The target was a DUF2188 domain-containing protein from Xanthomonadales.

Target sequence: MQRTILYVPFNASSRGQWSLRRNADLVGQFATRDEAMRHALALTAAIRHQAGHAVEIKVEDEAGAWHLAPAGTDDEDA

Starting minibinder sequence: SNPIIDILYRIIQILFRILYFIANLIRRVEEEGEEKGEEKEAAIIVKALQRLQDIIWKMIDRNYSSIDRLQ

Predicted structure:
């Protein structure tokens, strides 16, 4: 079964941008993490609406560790 | 547990560590370029490092595809 993984790498640079990758493909660059996450969630919904593909979102923290993000969840707790 | 799948996951972990190292290297190159007024030279290096990141991402995807085929 095909899978789609959406990756949000951590951006440590104030000059850099937050990127979004669908599997290996760079599909967007954004000024903030929140914008990258919102695009990832919208793309997840679009893929699920078209039916047939599982979609996961993985987010890198500042230490370089990757975590599975829940769909529709905010990226920070208070 | 399939030992080949375990090896593939270890390779993927190494590839993510390489991505992390390259990302930090890009940050350093950009910072030094700004400090020294050498932004054009830094940009050339950053572009080369970003191309390497693209290659590493493709390797990660190929390893995940191999795991999917073995399960």
């Amino acid at each position: 079964m095909q899978r789609t993984i959406l990756y949000v790498p951590f951006n440590a640079s104030s000059r850099g941008q937050w990127s979004l990758r669908r599997n290996a493909d760079l599909v967007g660059q954004f000024a903030t993490r929140d914008e990258a996450m919102r695009h990832a969630l919208a793309l997840t919904a679009a893929i699920r609406h078209q039916a047939g593909h599982a979609v996961e979102i993985k987010v890198e923290d500042e230490a370089g560790a990757w975590h599975l993000a829940p769909a529709g969840t905010d990226d920070e707790d208070a | 547990s399939n030992p080949i799948i375990d090896i593939l996951y270890r390779i993927i972990q190494i590839l993510f560590r390489i991505l992390y190292f390259i990302a930090n290297l890009i940050r350093r190159v950009e910072e030094e370029g700004e400090e020294k007024g050498e932004e054009k030279e830094a940009a050339i290096i950053v572009k080369a490092l970003q191309r390497l990141q693209d290659i590493i991402w493709k390797m990660i995807d190929r390893n995940y595809s191999s795991i999917d085929r073995l399960q």

All structures and binding effects described here were computed rather than measured, and could be mistaken.

## Candidate 1: F16M

The starting design served as the first template, the best design so far against which a candidate was judged. Phe16, in the binder's first helix, lay against target Tyr7 and Trp66. The predicted effect of F16M on binding was favorable. Methionine kept the same partners, and its flexible side chain may have fitted their rings better than a rigid phenyl group. This candidate became the template.

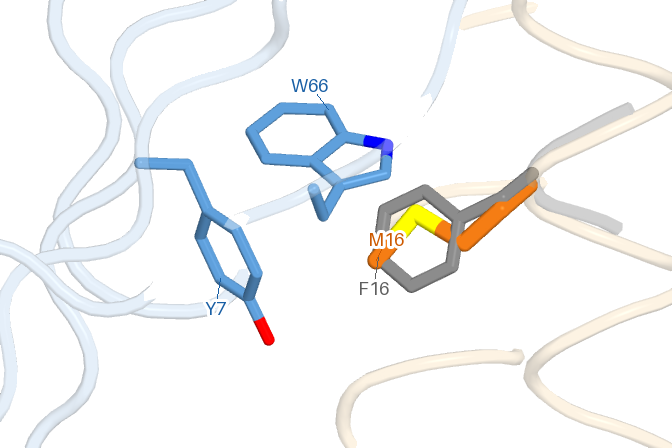
F16M beside target Tyr7 and Trp66, with the old side chain gray, the new one orange and target residues blue. Only one of the repeated predictions is pictured each time, with dashes for its possible hydrogen bonds; the text counts only contacts that most of the models share.

## Candidate 2: Y20P+D68M

Binder Tyr20, in the first helix, hydrogen-bonded to the backbone of target Glu62 and rested on Ala63 and Gly64. Asp68, in the second helix, formed a salt bridge with target Arg3. Judged against the template, Y20P+D68M conferred greatly diminished predicted binding. No reliable bound arrangement emerged. Proline removed the ring and may have distorted the helix, while methionine could not pair with a charge, but their effects were inseparable.

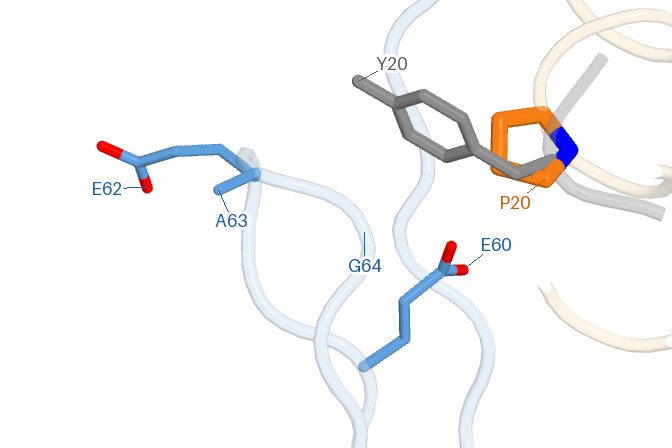
Y20P beside target Glu60, Glu62, Ala63 and Gly64.

## Candidate 3: W57Y

Trp57, in the binder's second helix, packed against target Tyr7, Arg21, Ala24 and Trp66. The W57Y variant's modelled hold on the target was looser than the template's. Tyrosine retained the other partners but lost Trp66, suggesting that the larger indole ring was needed to span this surface.

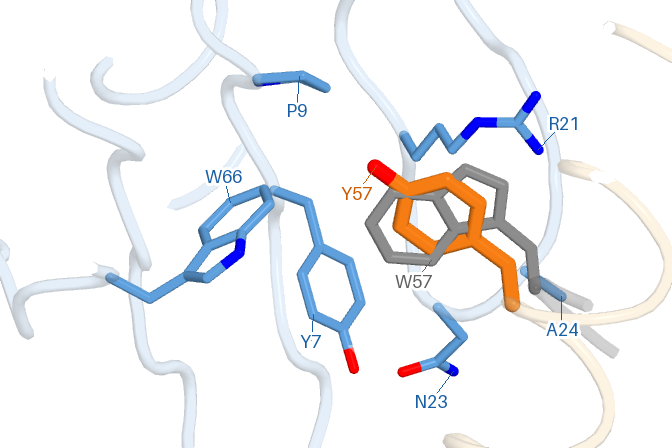
W57Y among target Tyr7, Arg21, Ala24 and Trp66.

## Candidate 4: F21I+W57Y

Here the replacement of Trp57 was joined by one at binder Phe21, a first-helix residue with no persistent target contact. When F21I+W57Y was applied, contact with the target was predicted to weaken. Ile21 likewise stayed clear of the target, Tyr57 again missed Trp66, and binder Tyr20 lost its hydrogen bond to Glu62. The smaller ring at position 57 probably sufficed to explain the decline.

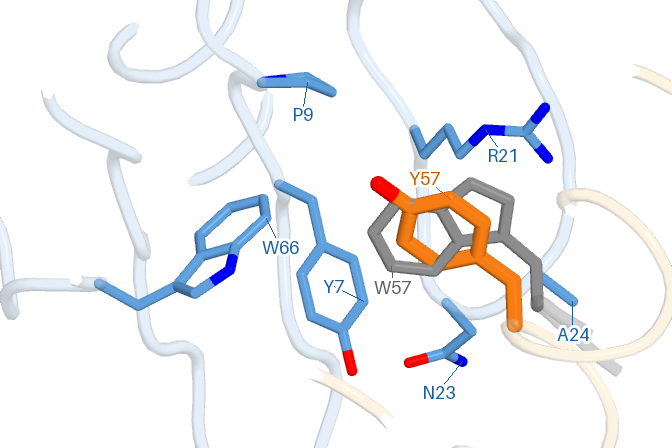
W57Y with target Tyr7, Arg21, Ala24 and Trp66.

## Candidate 5: M16I+W57M

Binder Met16 and Trp57 both leaned on target Tyr7 and Trp66, from different helices. With M16I+W57M, the modelled complex seemed much more loosely bound. The binder could not be placed with confidence. Branched isoleucine is shorter than methionine, and methionine lacks tryptophan's broad face, so the pair may have left the target's aromatic patch poorly covered. Neither replacement was tested alone.

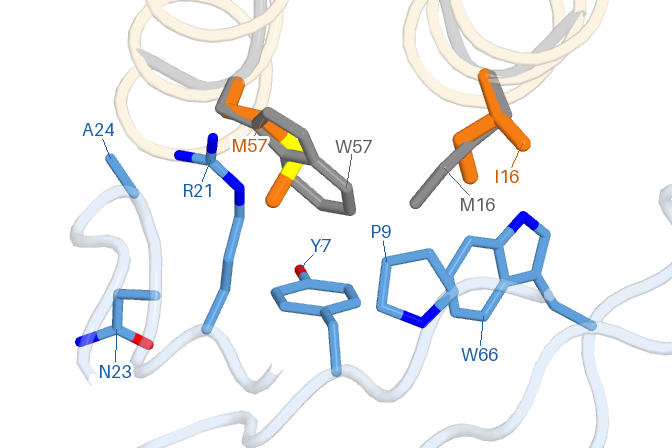
M16I+W57M overlaid on the template's pose, near target Tyr7, Arg21, Ala24 and Trp66.

## Candidate 6: W57Y+D61S

Asp61, one helical turn beyond binder Trp57, only grazed target Asn23 and Ala24. The computed effect of W57Y+D61S on binding was detrimental. Ser61 remained just as marginal, Tyr57 again lacked contact with Trp66, and binder Glu30 lost a hydrogen bond to target Ser13. Every candidate carrying Tyr57 had fallen behind, which pointed to the missing indole as the shared cause.

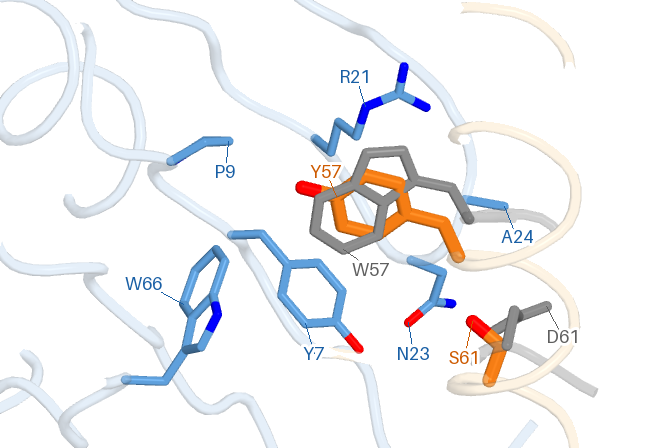
W57Y+D61S near target Tyr7, Arg21, Asn23, Ala24 and Trp66.

## Candidate 7: Y9D+E30H

In the binder's first helix, Tyr9 brushed target Arg3, and Glu30 hydrogen-bonded to Ser13 in a target loop. Judged against the template, Y9D+E30H conferred essentially no change in predicted binding. Asp9 made no lasting contact, while His30 kept the bond to Ser13 and packed against Arg15. Binder Tyr20 also gained packing with Glu62, and Trp57 with Pro9. These additions brought no net benefit, and the template was retained.

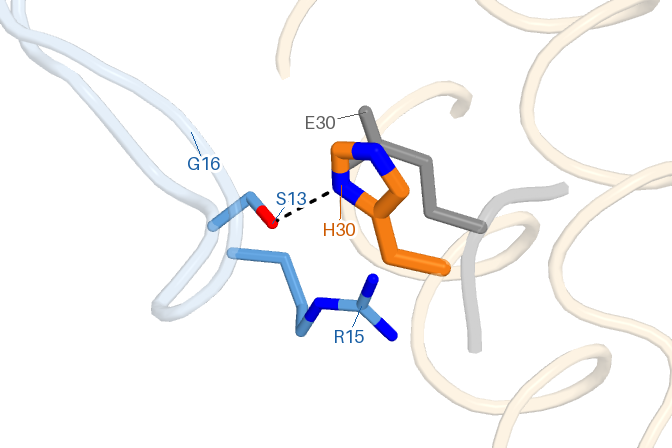
E30H beside target Ser13, Arg15 and Gly16.

## Candidate 8: Y20E

This replacement removed only the ring of binder Tyr20, which lay along target Glu62, Ala63 and Gly64. The Y20E variant's predicted hold on the target was far looser than the template's. No dependable docking geometry was found. Glutamate offered no flat surface and would have brought negative charge near target Glu60 and Glu62, so lost packing and repulsion may both have contributed.

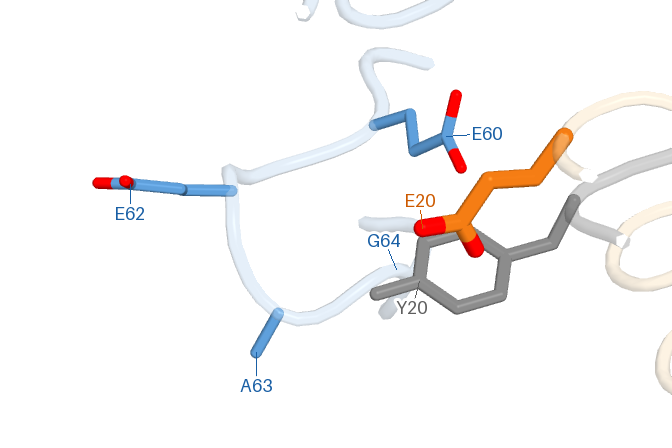
Y20E beside target Glu60, Glu62, Ala63 and Gly64.

## Candidate 9: Y20L+D68K

The residues replaced were again binder Tyr20, on the target's Glu62 to Gly64 segment, and Asp68, paired with target Arg3. When Y20L+D68K was applied, contact with the target was expected to weaken sharply. The bound position became uncertain. Leucine was hydrophobic but not planar, and lysine would have faced a like charge in Arg3. Either could have been responsible.

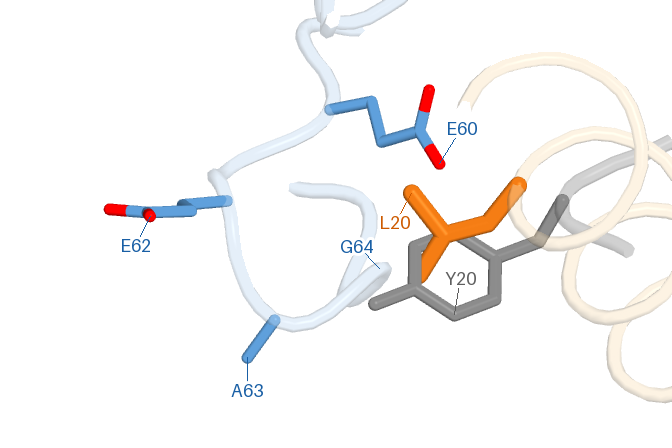
Y20L beside target Glu60, Glu62, Ala63 and Gly64.

## Candidate 10: R27E+E34W

Along the binder's first helix, Arg27 packed on target Ala12, while Glu34 lay against Arg15 and formed a salt bridge with it. With R27E+E34W, the predicted complex seemed far more loosely bound. Glu27 still touched Ala12 and also reached Ser13, but Trp34 made no stable contact. Losing the polar partner of Arg15 was a plausible cause, although the charge reversal at position 27 could not be excluded.

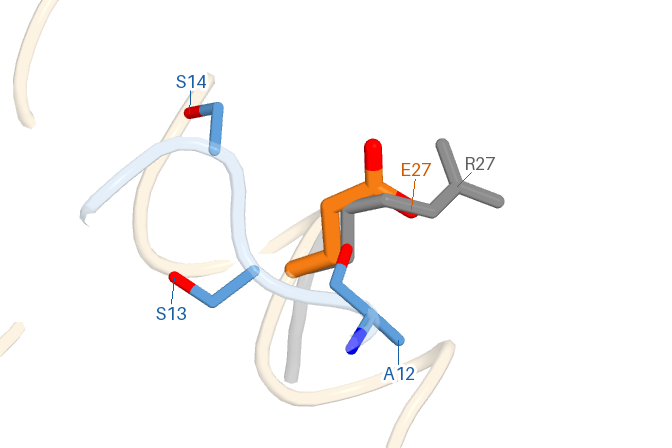
R27E beside target Ala12, Ser13 and Ser14.

## Candidate 11: Y20F+Y64Q

Binder Tyr20 hydrogen-bonded to the backbone of target Glu62, while Tyr64, in the second helix, packed on target Ile5 and hydrogen-bonded to Lys58. The predicted effect of Y20F+Y64Q on binding was favorable. Both hydrogen bonds disappeared, but Phe20 packed against Glu62, Ala63 and Gly64, and Gln64 stayed on Ile5.

Since glycine leaves the backbone exposed to a flat ring, the ring at position 20 probably mattered more than its hydroxyl. The gain could not be assigned to either replacement, and both were carried forward in the new template.

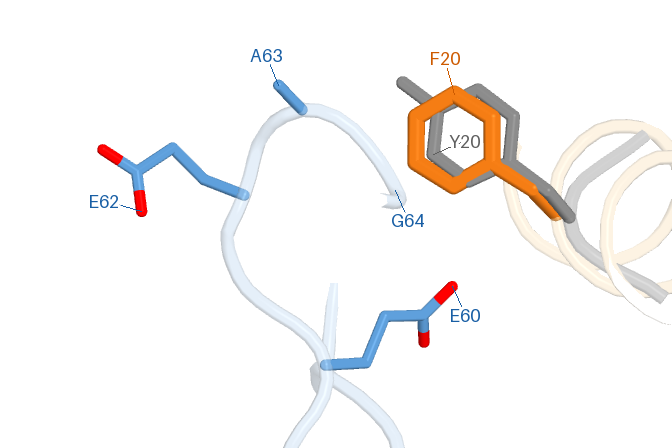
Y20F beside target Glu60, Glu62, Ala63 and Gly64.

## Candidate 12: E34N

In the new template, binder Glu34 still formed its salt bridge with target Arg15. Judged against that template, E34N conferred no appreciable change in computed binding. Asparagine hydrogen-bonded to the same arginine, suggesting that a neutral polar partner could stand in for a charged one. The template kept Glu34.

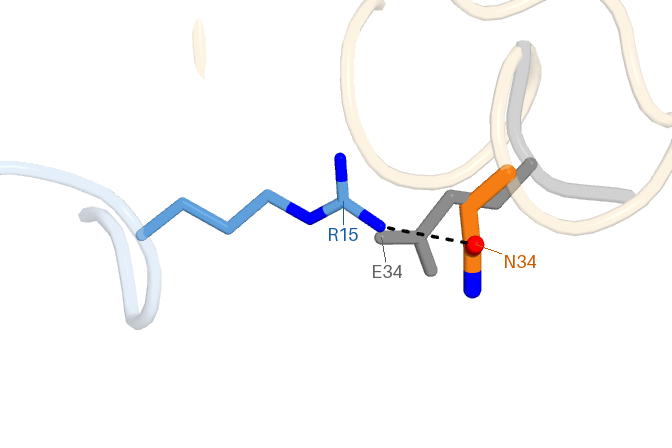
E34N beside target Arg15.

## Candidate 13: R27A

Binder Arg27 rested against Ala12 in the target loop. The R27A variant's modelled hold on the target was neither firmer nor looser than the template's. Alanine touched Ala12 and Ser13, and binder Phe20 gained contact with target Glu60. Arginine's length and charge thus appeared dispensable, though the replacement was not adopted.

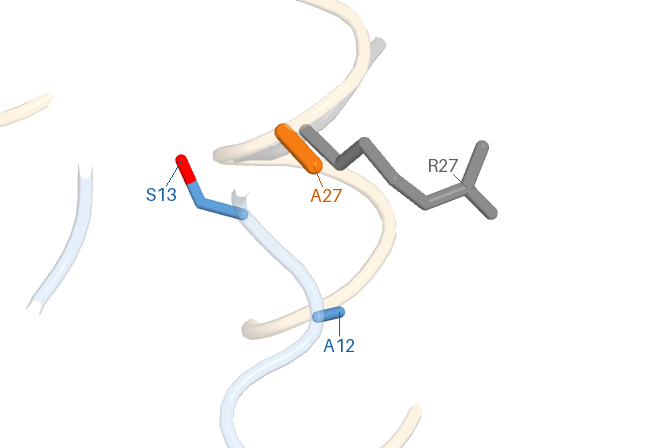
R27A beside target Ala12 and Ser13.

## Candidate 14: D54Q

Asp54, in the binder's second helix, formed a salt bridge with Arg21 on a target strand. When D54Q was applied, contact with the target was predicted to persist at about the same strength. Glutamine hydrogen-bonded to Arg21 and to the backbone of Ala24, which may have offset the lost charge pairing. Asp54 stayed in the template.

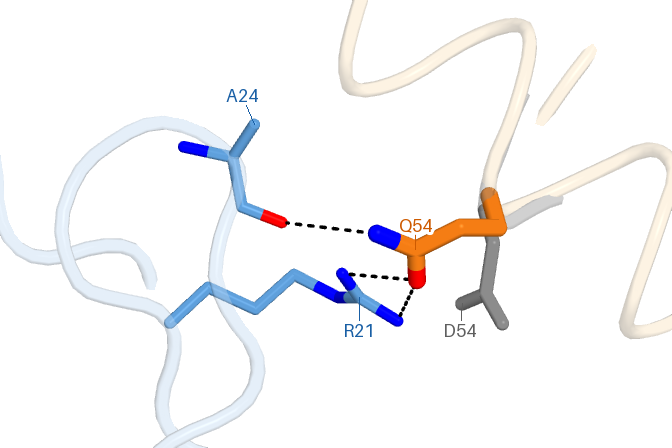
D54Q beside target Arg21 and Ala24.

## Candidate 15: E30Q

Binder Glu30 was hydrogen-bonded to target Ser13. With E30Q, the modelled complex seemed just as tightly bound. Glutamine preserved the bond, as histidine had, consistent with a serine hydroxyl needing a polar partner but no charge. The template was unchanged.

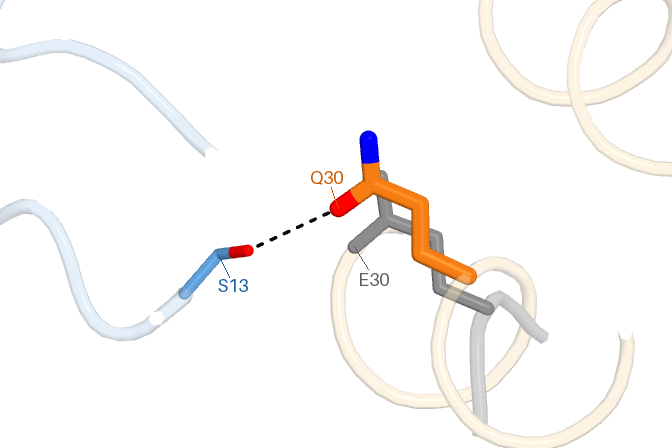
E30Q beside target Ser13.

## Candidate 16: R27K

Binder Arg27, retained in the template, still lay on target Ala12. The predicted effect of R27K on binding was neutral. Lysine made the same contact, which suggested simple packing with no role for the guanidinium group. It was not carried forward.

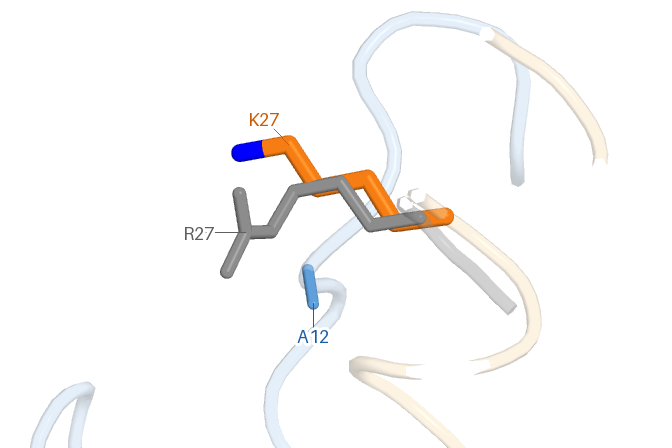
R27K beside target Ala12.

## The final design

The best design overall was candidate 11, which carried F16M+Y20F+Y64Q. It was predicted to bind far better than the starting design, with a confidently modelled interface.

Final sequence: SNPIIDILYRIIQILMRILFFIANLIRRVEEEGEEKGEEKEAAIIVKALQRLQDIIWKMIDRNQSSIDRLQ

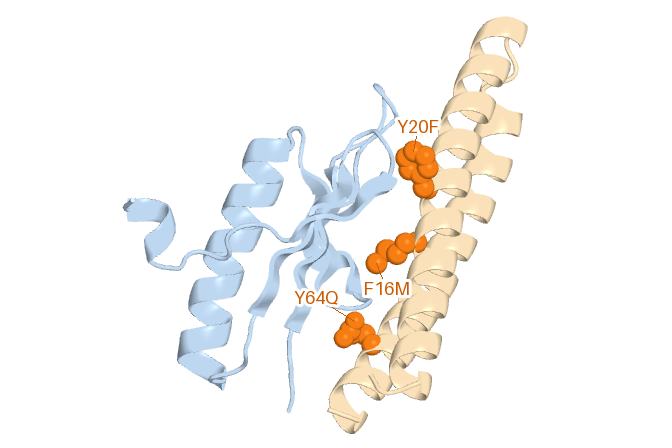
The whole final complex, with the target pale blue, the binder pale orange and the side chains that differ from the start as orange spheres.

The predictions favored an interface carried by nonpolar side chains at binder positions 16, 20 and 57. Target Tyr7 and Trp66 were best served by flexible methionine at 16 and broad tryptophan at 57, which also reached Arg21 and Ala24. The target's Glu62 to Gly64 segment called for an aromatic ring at 20, with no need for a hydroxyl. Alongside Phe20, glutamine at 64 was sufficient against target Ile5.

The polar contacts were more forgiving in the models. Binder positions 30, 34 and 54 suited hydrogen-bonding partners for target Ser13, Arg15 and Arg21, respectively, and each could individually be neutral. Position 27 accepted arginine, lysine or alanine against Ala12.

The predictions argued against shrinking Trp57 or giving up the ring at position 20, most clearly for glutamate. They also disfavored the combination R27E+E34W. Isoleucine at 16 and methionine or lysine at 68 remained suspect, but appeared only alongside other likely harmful replacements.